# Minibinder variants against a HAD-superfamily hydrolase

The target is HAD-superfamily hydrolase subfamily IA, variant 3, from Alphaproteobacteria.

Target sequence: MPEADASPLHSGLFLDLDGTLADSVAALKNAYHSFLASFGASGDEAEFQRLNGPPLGEIIERLRMTHKLPGTPADLLQKYAAMVSQAHHSARPAAGAFELLAHARERGLKIAVVTSSPKLSAQGWLAVAGLADKIDDVVGGDEVTSGKPAAEPYIRALRRLNCSAALSHAVEDSRIGATAAVAAGLKTWALAPPKDRAGWPGQVVFIERLTDLLGRVPAC

Starting binder sequence: SLKDELIKALKKLKAKFNPGFLDIFINAIKKRSETKYYVYILAFAIEAIAQFAKENGLVKEIKKEVEKLIDKFKKDFSDEDTKELKNEADIYFV

A model of the two together, with the target as the first chain:
């Protein structure tokens, strides 16, 4: 009786927040470098790219160990969380975000934000940005045991919205986020300029802007 | 109305400590009618308020006012939402 026990599975659109819906990556990168610089340490691009997976507490422990940062983990976490929060508070919606979400709603898609950020912070940003009424669910990094590139965040979102992965799409601006979405079985659009396309999962389809998806997302 | 009272409370905070950035949150509340969005916007505002408090050496003073604001509205929010807002303040007002 699986057919009798379940509502028909929906099609969904599963969206990363930072760098995808929120124009925040430059500010987050500046926060990361400024945080390290305040201790006389230097970061690099490879390290920054790895910060989109774990919860902030784990990020801080990694940075503390790698850079031998002084102070307690609690003090370091507060400083970094504050700088990340400031970056989010300055972030505007990405170009095409409102249009894509409106289009997805018109087509009957379930819509989730799947983010490494804390759920409540993401919900707050979406509400302030004027996008929250278009979003059916938010999965935050604080809700999962294994963050991106593990599939868990996307699998959780699919289950909560009763969506079929095979009928659903994801949009990601990072390699580790795209890896997570692909591992969850989602058709994955990679928001990346032509010169930044090495090292992505082979299954992604590249786009340069969110509006490239208009007419290409599924219909329910 | 809950919306009007929340806007008044944020304007009081703005007038006392920080006139500028709270307008973003006040304007966002004006555009919403559902209580869950007020909770989300307030939680996000607490993050910004805590950063301001730390940068200006006003953590104890502003944390007290934020906690009073949360308590003022505890009967308008669910117990779970009130707990989440208090946790937000505890996390960011260190």
């Amino acid at each position: 009786m699986p057919e009798a026990d379940a509502s028909p599975l929906h099609s969904g659109l599963f969206l990363d927040l930072d760098g995808t819906l929120a124009d925040s990556v430059a500010a987050l990168k500046n926060a990361y470098h400024s945080f390290l610089a305040s201790f006389g340490a230097s970061g690099d691009e490879a390290e920054f790219q790895r910060l989109n997976g774990p919860p902030l507490g784990e990020i801080i422990e990694r940075l503390r160990m790698t850079h031998k940062l002084p102070g307690t983990p609690a003090d370091l976490l507060q400083k970094y969380a504050a700088m990340v929060s400031q970056a989010h508070h300055s972030a505007r919606p990405a170009a095409g975000a409102f249009e894509l979400l409106a289009h997805a709603r018109e087509r009957g898609l379930k819509i989730a934000v799947v983010t490494s950020s804390p759920k409540l912070s993401a919900q707050g940003w979406l509400a302030v940005a004027g996008l929250a009424d278009k979003i059916d669910d938010v999965v935050g990094g604080d809700e999962v045991t294994s963050g991106k590139p593990a599939a868990e965040p996307y699998i959780r979102a699919l289950r909560r919205l009763n969506c079929s992965a095979a009928l659903s799409h994801a949009v990601e601006d990072s390699r580790i986020g795209a890896t997570a979405a692909v591992a969850a079985g989602l058709k994955t659009w990679a928001l990346a300029p032509p010169k930044d396309r090495a090292g992505w999962p082979g299954q992604v389809v590249f786009i340069e802007r969110l509006t490239d998806l208009l007419g290409r997302v599924p219909a329910c | 109305s809950l919306k009007d009272e929340l806007i008044k409370a944020l304007k009081k905070l703005k007038a006392k400590f920080n006139p500028g950035f709270l307008d973003i949150f006040i304007n966002a509340i004006k555009k919403r009618s559902e209580t869950k969005y007020y909770v989300y916007i307030l939680a996000f505002a607490i993050e910004a308020i805590a950063q301001f408090a730390k940068e200006n050496g006003l953590v104890k003073e502003i944390k007290k006012e934020v906690e009073k604001l949360i308590d003022k509205f505890k009967k308008d929010f669910s117990d779970e939402d009130t707990k989440e807002l208090k946790n937000e303040a505890d996390i960011y007002f260190v």

All structures here are computed, so every effect on binding is a prediction rather than a measurement.

## Y40H

Can histidine replace binder Tyr40, which sits on helix 3, touches target Leu120 and hydrogen-bonds to Gln123? Predicted binding is sharply reduced, and the mutant cannot be placed reliably on the target. The smaller, more polar ring may cover this patch poorly.

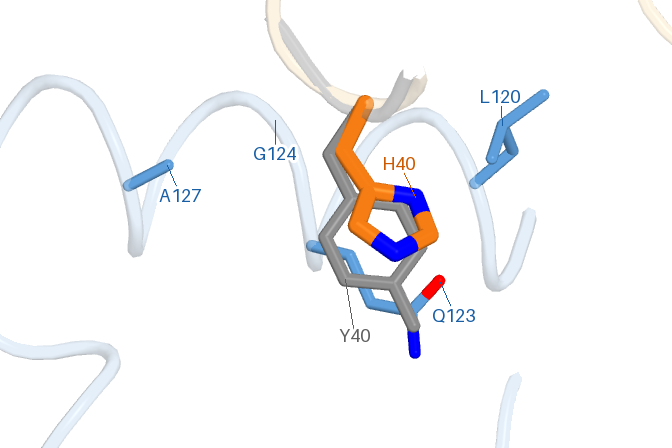
Y40H near target Leu120 and Gln123, with the old side chain gray, the new one orange and target residues blue. In every panel, a dashed line is a polar contact in that particular model; the discussion ignores those that don't recur across predictions.

## I41H and E47N

On binder helix 3, Ile41 rests against target Ala127 and Val128, while Glu47 hydrogen-bonds to target Ser85 and Ser121. What if they become histidine and asparagine? Predicted binding is greatly reduced, with no dependable model of the complex. Lost hydrophobic packing, lost hydrogen bonds or both could be responsible.

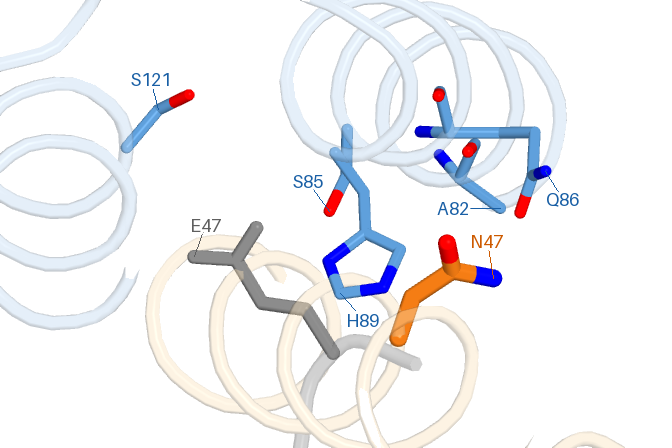
E47N near target Ser85, His89 and Ser121.

## E47N and E84D

What if the serine-binding Glu47 becomes asparagine while binder Glu84, grazing target Leu120 from helix 5, shortens to aspartate? Again predicted binding is greatly reduced and the binder's placement is uncertain. Suspicion falls on the shared E47N, though it is never tested alone.

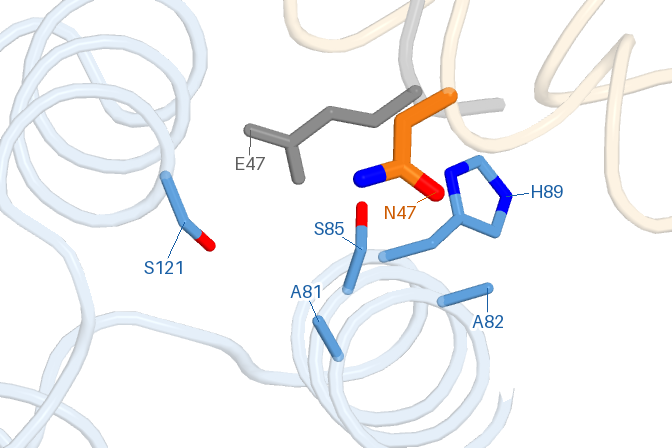
E47N beside target Ser85 and Ser121.

## Y37F and V94T

Binder Tyr37 on helix 3 meets target Ala132, and the binder's terminal Val94 brushes target Gln78. How do phenylalanine and threonine compare? Predicted binding is essentially unchanged, and the start remains the running best. Phe37 contacts target Ala132 and Asp133, while Thr94 has no lasting partner. The tyrosine hydroxyl appears dispensable.

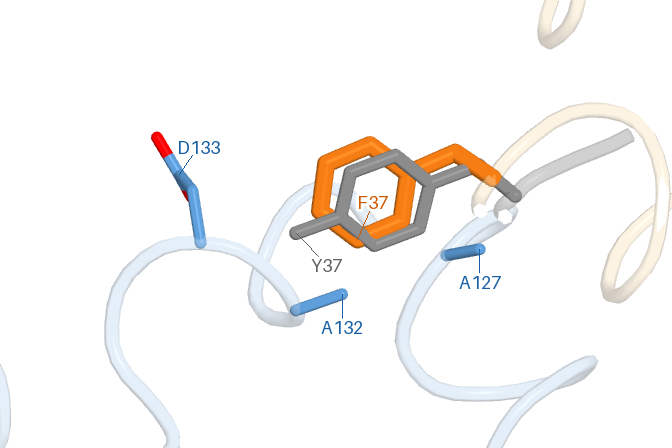
Y37F beside target Ala132 and Asp133.

## F25Y

What does adding a hydroxyl do to binder Phe25, which leans on target Val128 from helix 2? Predicted binding is greatly improved, making this mutant the running best. Tyr25 keeps the Val128 contact and now both touches and hydrogen-bonds to target His89. The gain probably comes from adding a polar partner without giving up the ring's packing.

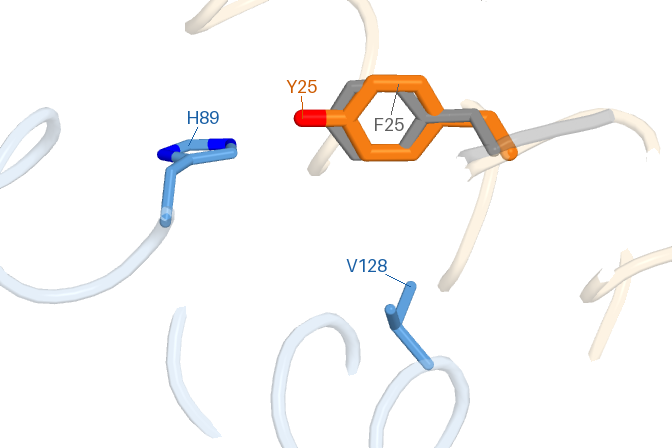
F25Y beside target His89 and Val128.

## F44Q

Binder Phe44 on helix 3 nestles among target His88, His89, Ser121, Gly124, Trp125 and Val128, with a backbone hydrogen bond to His89. Can glutamine take its place? Predicted binding is severely reduced, and no trustworthy bound arrangement emerges. A flexible amide likely fills this largely nonpolar pocket poorly.

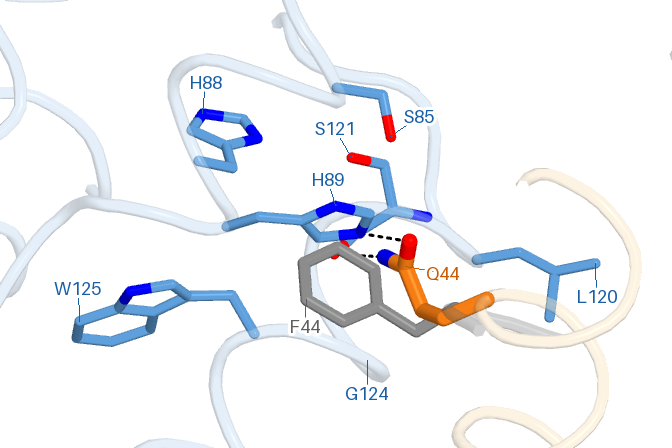
F44Q among target His89, Gly124 and Trp125.

## E47D and K54M

Binder Glu47 now lies against target His89 while bonding to Ser85 and Ser121. What if it becomes aspartate, and binder Lys54, without a steady partner on helix 3, becomes methionine? Predicted binding is much reduced. Asp47 hydrogen-bonds to Ser85 and His89 but loses Ser121, and Met54 stays unengaged. The shorter acid may be unable to bridge the serines.

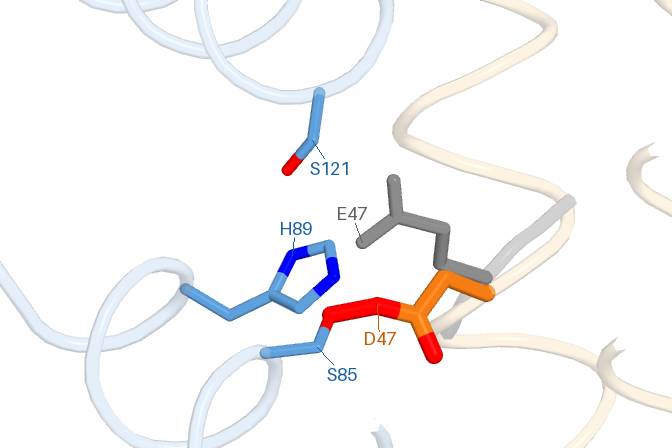
E47D with target Ser85, His89 and Ser121.

## Y40S and F44L

Can serine replace binder Tyr40, bonded to target Gln123, while leucine replaces binder Phe44 in the pocket by target Trp125? The pair leaves predicted binding heavily reduced, with no reliable placement. Removing both rings probably strips away too much packing surface, but their shares cannot be separated.

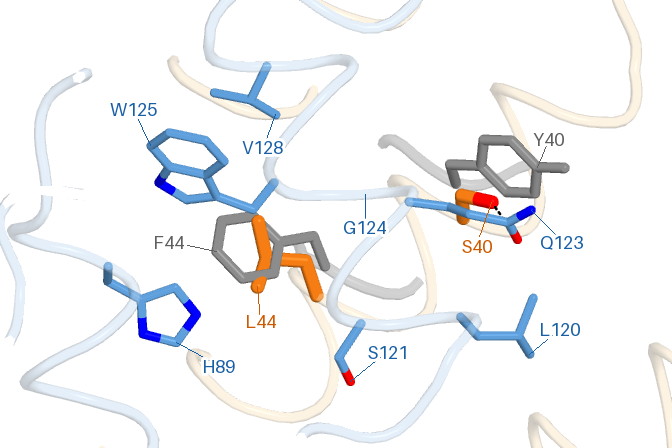
Y40S and F44L near target Gln123, Trp125 and Val128.

## K31N and F44M

Binder Lys31 on helix 2 has no stable target contact, whereas Phe44 fills the pocket. What follows when they become asparagine and methionine? Predicted binding is strongly reduced. Asn31 stays unengaged, and Met44 keeps part of the pocket but loses target His88, Ser121 and the backbone bond to His89. Binder Tyr25 also loses its packing against His89, suggesting that the Phe44 ring supports neighboring contacts.

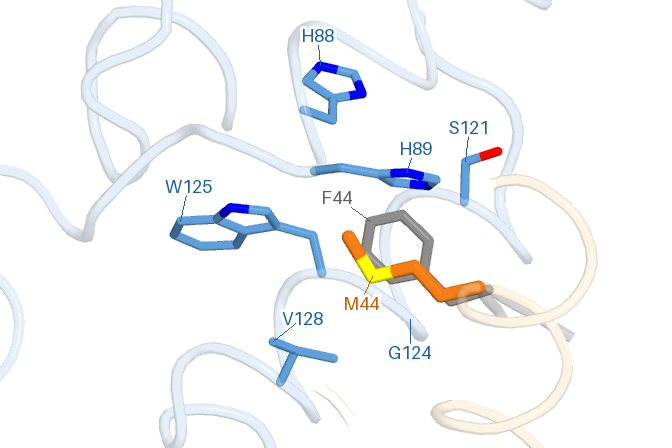
F44M among target His88, His89 and Trp125.

## E88R

Binder Glu88 on helix 5 only skims target Leu120 and Ser121. What does reversing its charge do? Predicted binding is reduced, even though Arg88 lies against Leu120 and hydrogen-bonds to Ser121. These contacts do not explain the loss.

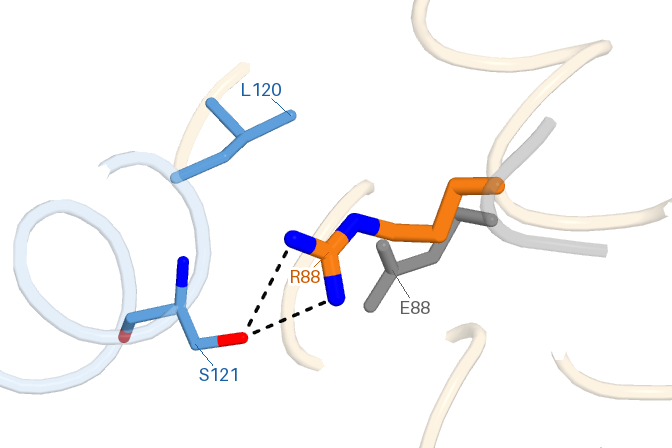
E88R beside target Leu120 and Ser121.

## Y40W and I91K

What if binder Tyr40, bonded to target Gln123, grows to tryptophan while binder Ile91, brushing target Gln78 from helix 5, becomes lysine? Predicted binding is improved, and both substitutions enter the running best. Trp40 retains the hydrogen bond and extends onto target Ala127 and Ala132, while Lys91 merely grazes target Pro118. The broader ring is a plausible cause, though its effect is not isolated.

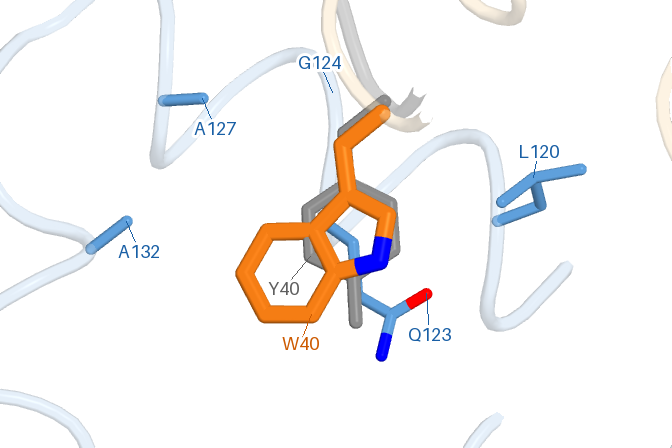
Y40W with target Gln123, Ala127 and Ala132.

## A28M

How does methionine fare in place of binder Ala28, which faces target Val128 from helix 2? Predicted binding is drastically reduced, and the complex cannot be modeled with confidence. The helices probably approach too closely here for a long side chain.

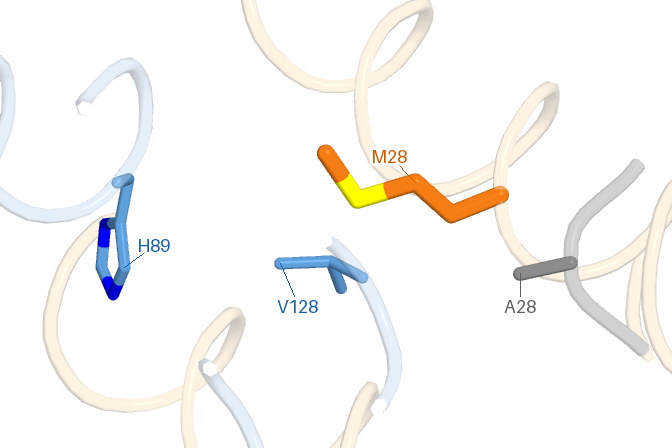
A28M near target His89 and Val128.

## E88H and K91I

In the running best, binder Glu88 rests on target Leu120 and binder Lys91 skims target Pro118. What comes of putting histidine at 88 and restoring isoleucine at 91? With predicted binding improved, this mutant becomes the running best. His88 stays on Leu120, Ile91 brushes target Gln78, and binder Ala48 loses contact with target His89. The contacts offer no clear explanation, and neither substitution can be credited alone.

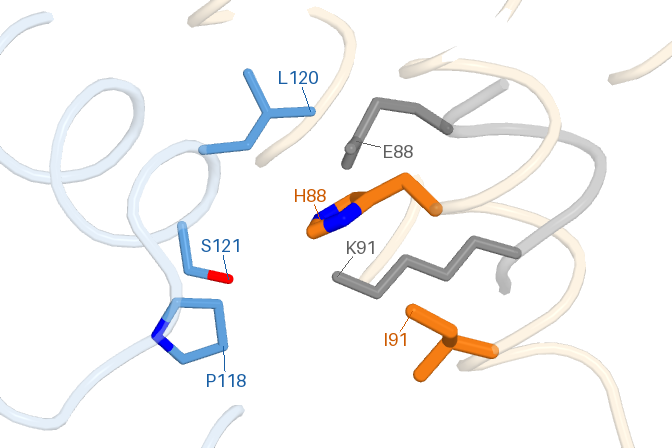
E88H and K91I near target Pro118, Leu120 and Ser121.

## Q51L and H88F

Binder Gln51 on helix 3 meets target Gln86, and binder His88 meets target Leu120. What if both turn hydrophobic? Predicted binding is sharply reduced. Yet both contacts persist, binder Phe88 and Phe44 reach target Ser121, and binder Ala48 regains target His89. The contacts leave the drop unexplained, although these sites may prefer polar groups.

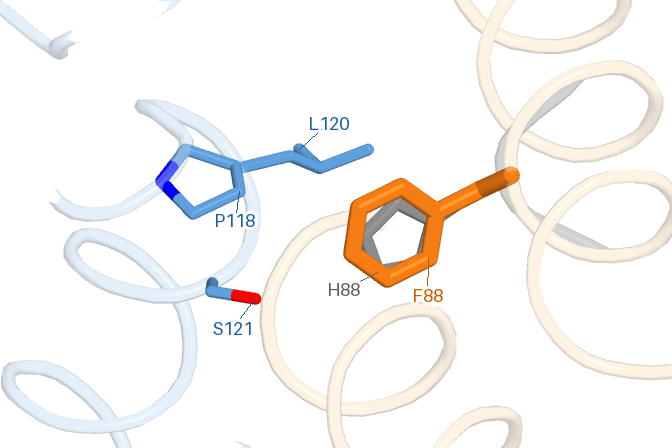
H88F beside target Leu120 and Ser121.

## I41V and E47D

Can binder Ile41, against target Ala127 and Val128, and binder Glu47, bridging target Ser85 and Ser121, each spare a carbon? Predicted binding is greatly reduced. Val41 makes only glancing contacts, and Asp47 again misses Ser121. Binder Arg32 loses its bond to the Ala127 backbone and binder Val94 leaves target Gln78, though binder Ala48 regains target His89. Reach may matter at both substituted positions.

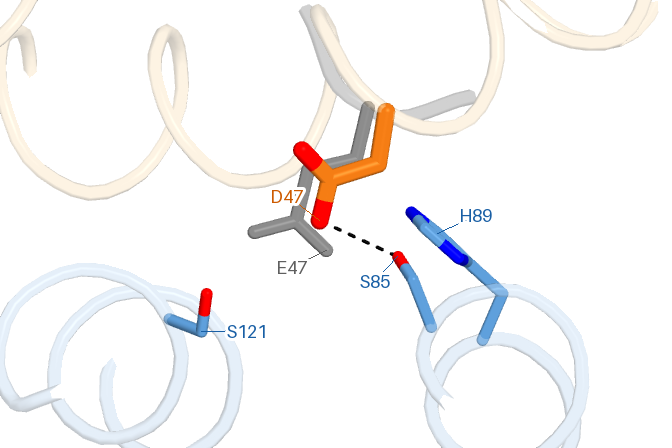
E47D near target Ser85, His89 and Ser121.

## I7V

Does it matter if binder Ile7, on helix 1 with no persistent target contact, becomes valine? Predicted binding is about unchanged, and the running best keeps isoleucine. Val7 also stays out of the interface, which likely explains the tolerance.

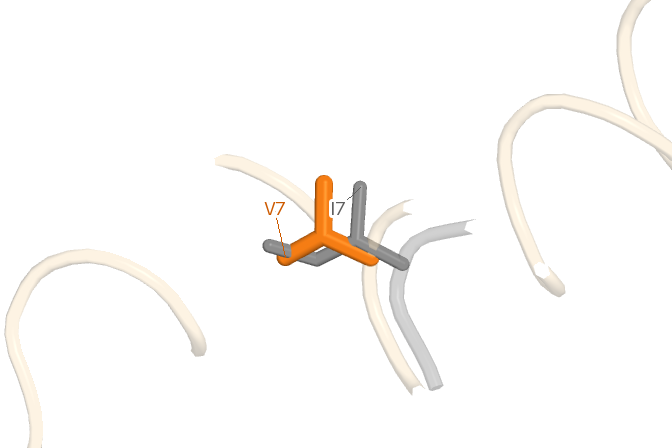
I7V, with no target residue close enough to be drawn.

## A28Q and F44W

What if binder Ala28, against target Val128, grows to glutamine while the pocket-filling Phe44 grows to tryptophan? Predicted binding is much reduced. Gln28 still touches Val128, and Trp44 adds target Ser121 and a further hydrogen bond to target His89. Binder Tyr37 and Ile91 gain bonds to target Asp133 and Gln78, respectively. However, binder Tyr25 loses its packing against His89, as does binder Ile41 against Val128, so the added bulk may displace useful neighbors.

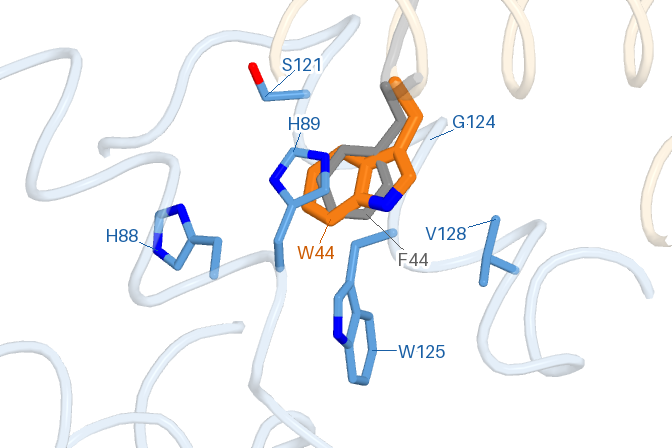
F44W among target His89, Ser121, Trp125 and Val128.

## What this target wants from a binder

The best design overall carries F25Y, Y40W and E88H, and its predicted binding is greatly improved over the start, with a confidently modeled interface.

Final binder sequence: SLKDELIKALKKLKAKFNPGFLDIYINAIKKRSETKYYVWILAFAIEAIAQFAKENGLVKEIKKEVEKLIDKFKKDFSDEDTKELKNHADIYFV

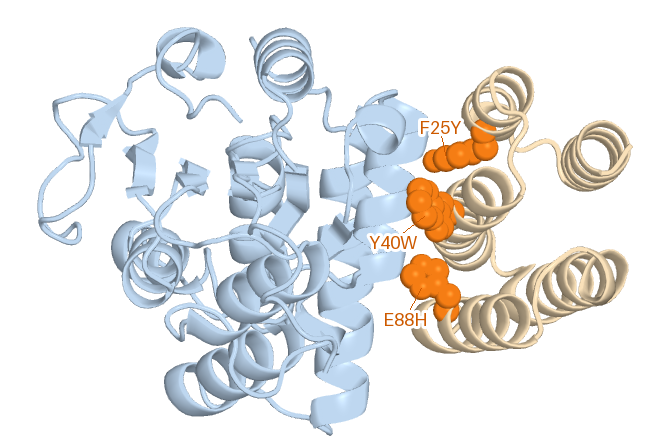
The final complex, with the target pale blue, the binder pale orange and side chains that differ from the start as orange spheres.

The predictions favor an aromatic core on the binder: phenylalanine at 44 in the pocket by target His89 and Trp125, tyrosine at 25 to hydrogen-bond to His89, and a large hydrogen-bonding ring at 40 beside target Gln123. Around it, they favor a small alanine at 28 and isoleucine at 41 against target Val128, and a glutamate at 47 long enough to span target Ser85 and Ser121. Histidine suits position 88 next to target Leu120. The preferences at 41 and 47, like those for Trp40 and His88, rest on paired substitutions.

The predictions disfavor shrinking positions 40, 41 or 47, enlarging 28, replacing Phe44 or placing arginine at 88. Conservative changes at 7, 37 and 94 appear tolerated. Extra contacts alone are a poor guide, since several mutants gain them while predicted binding is reduced.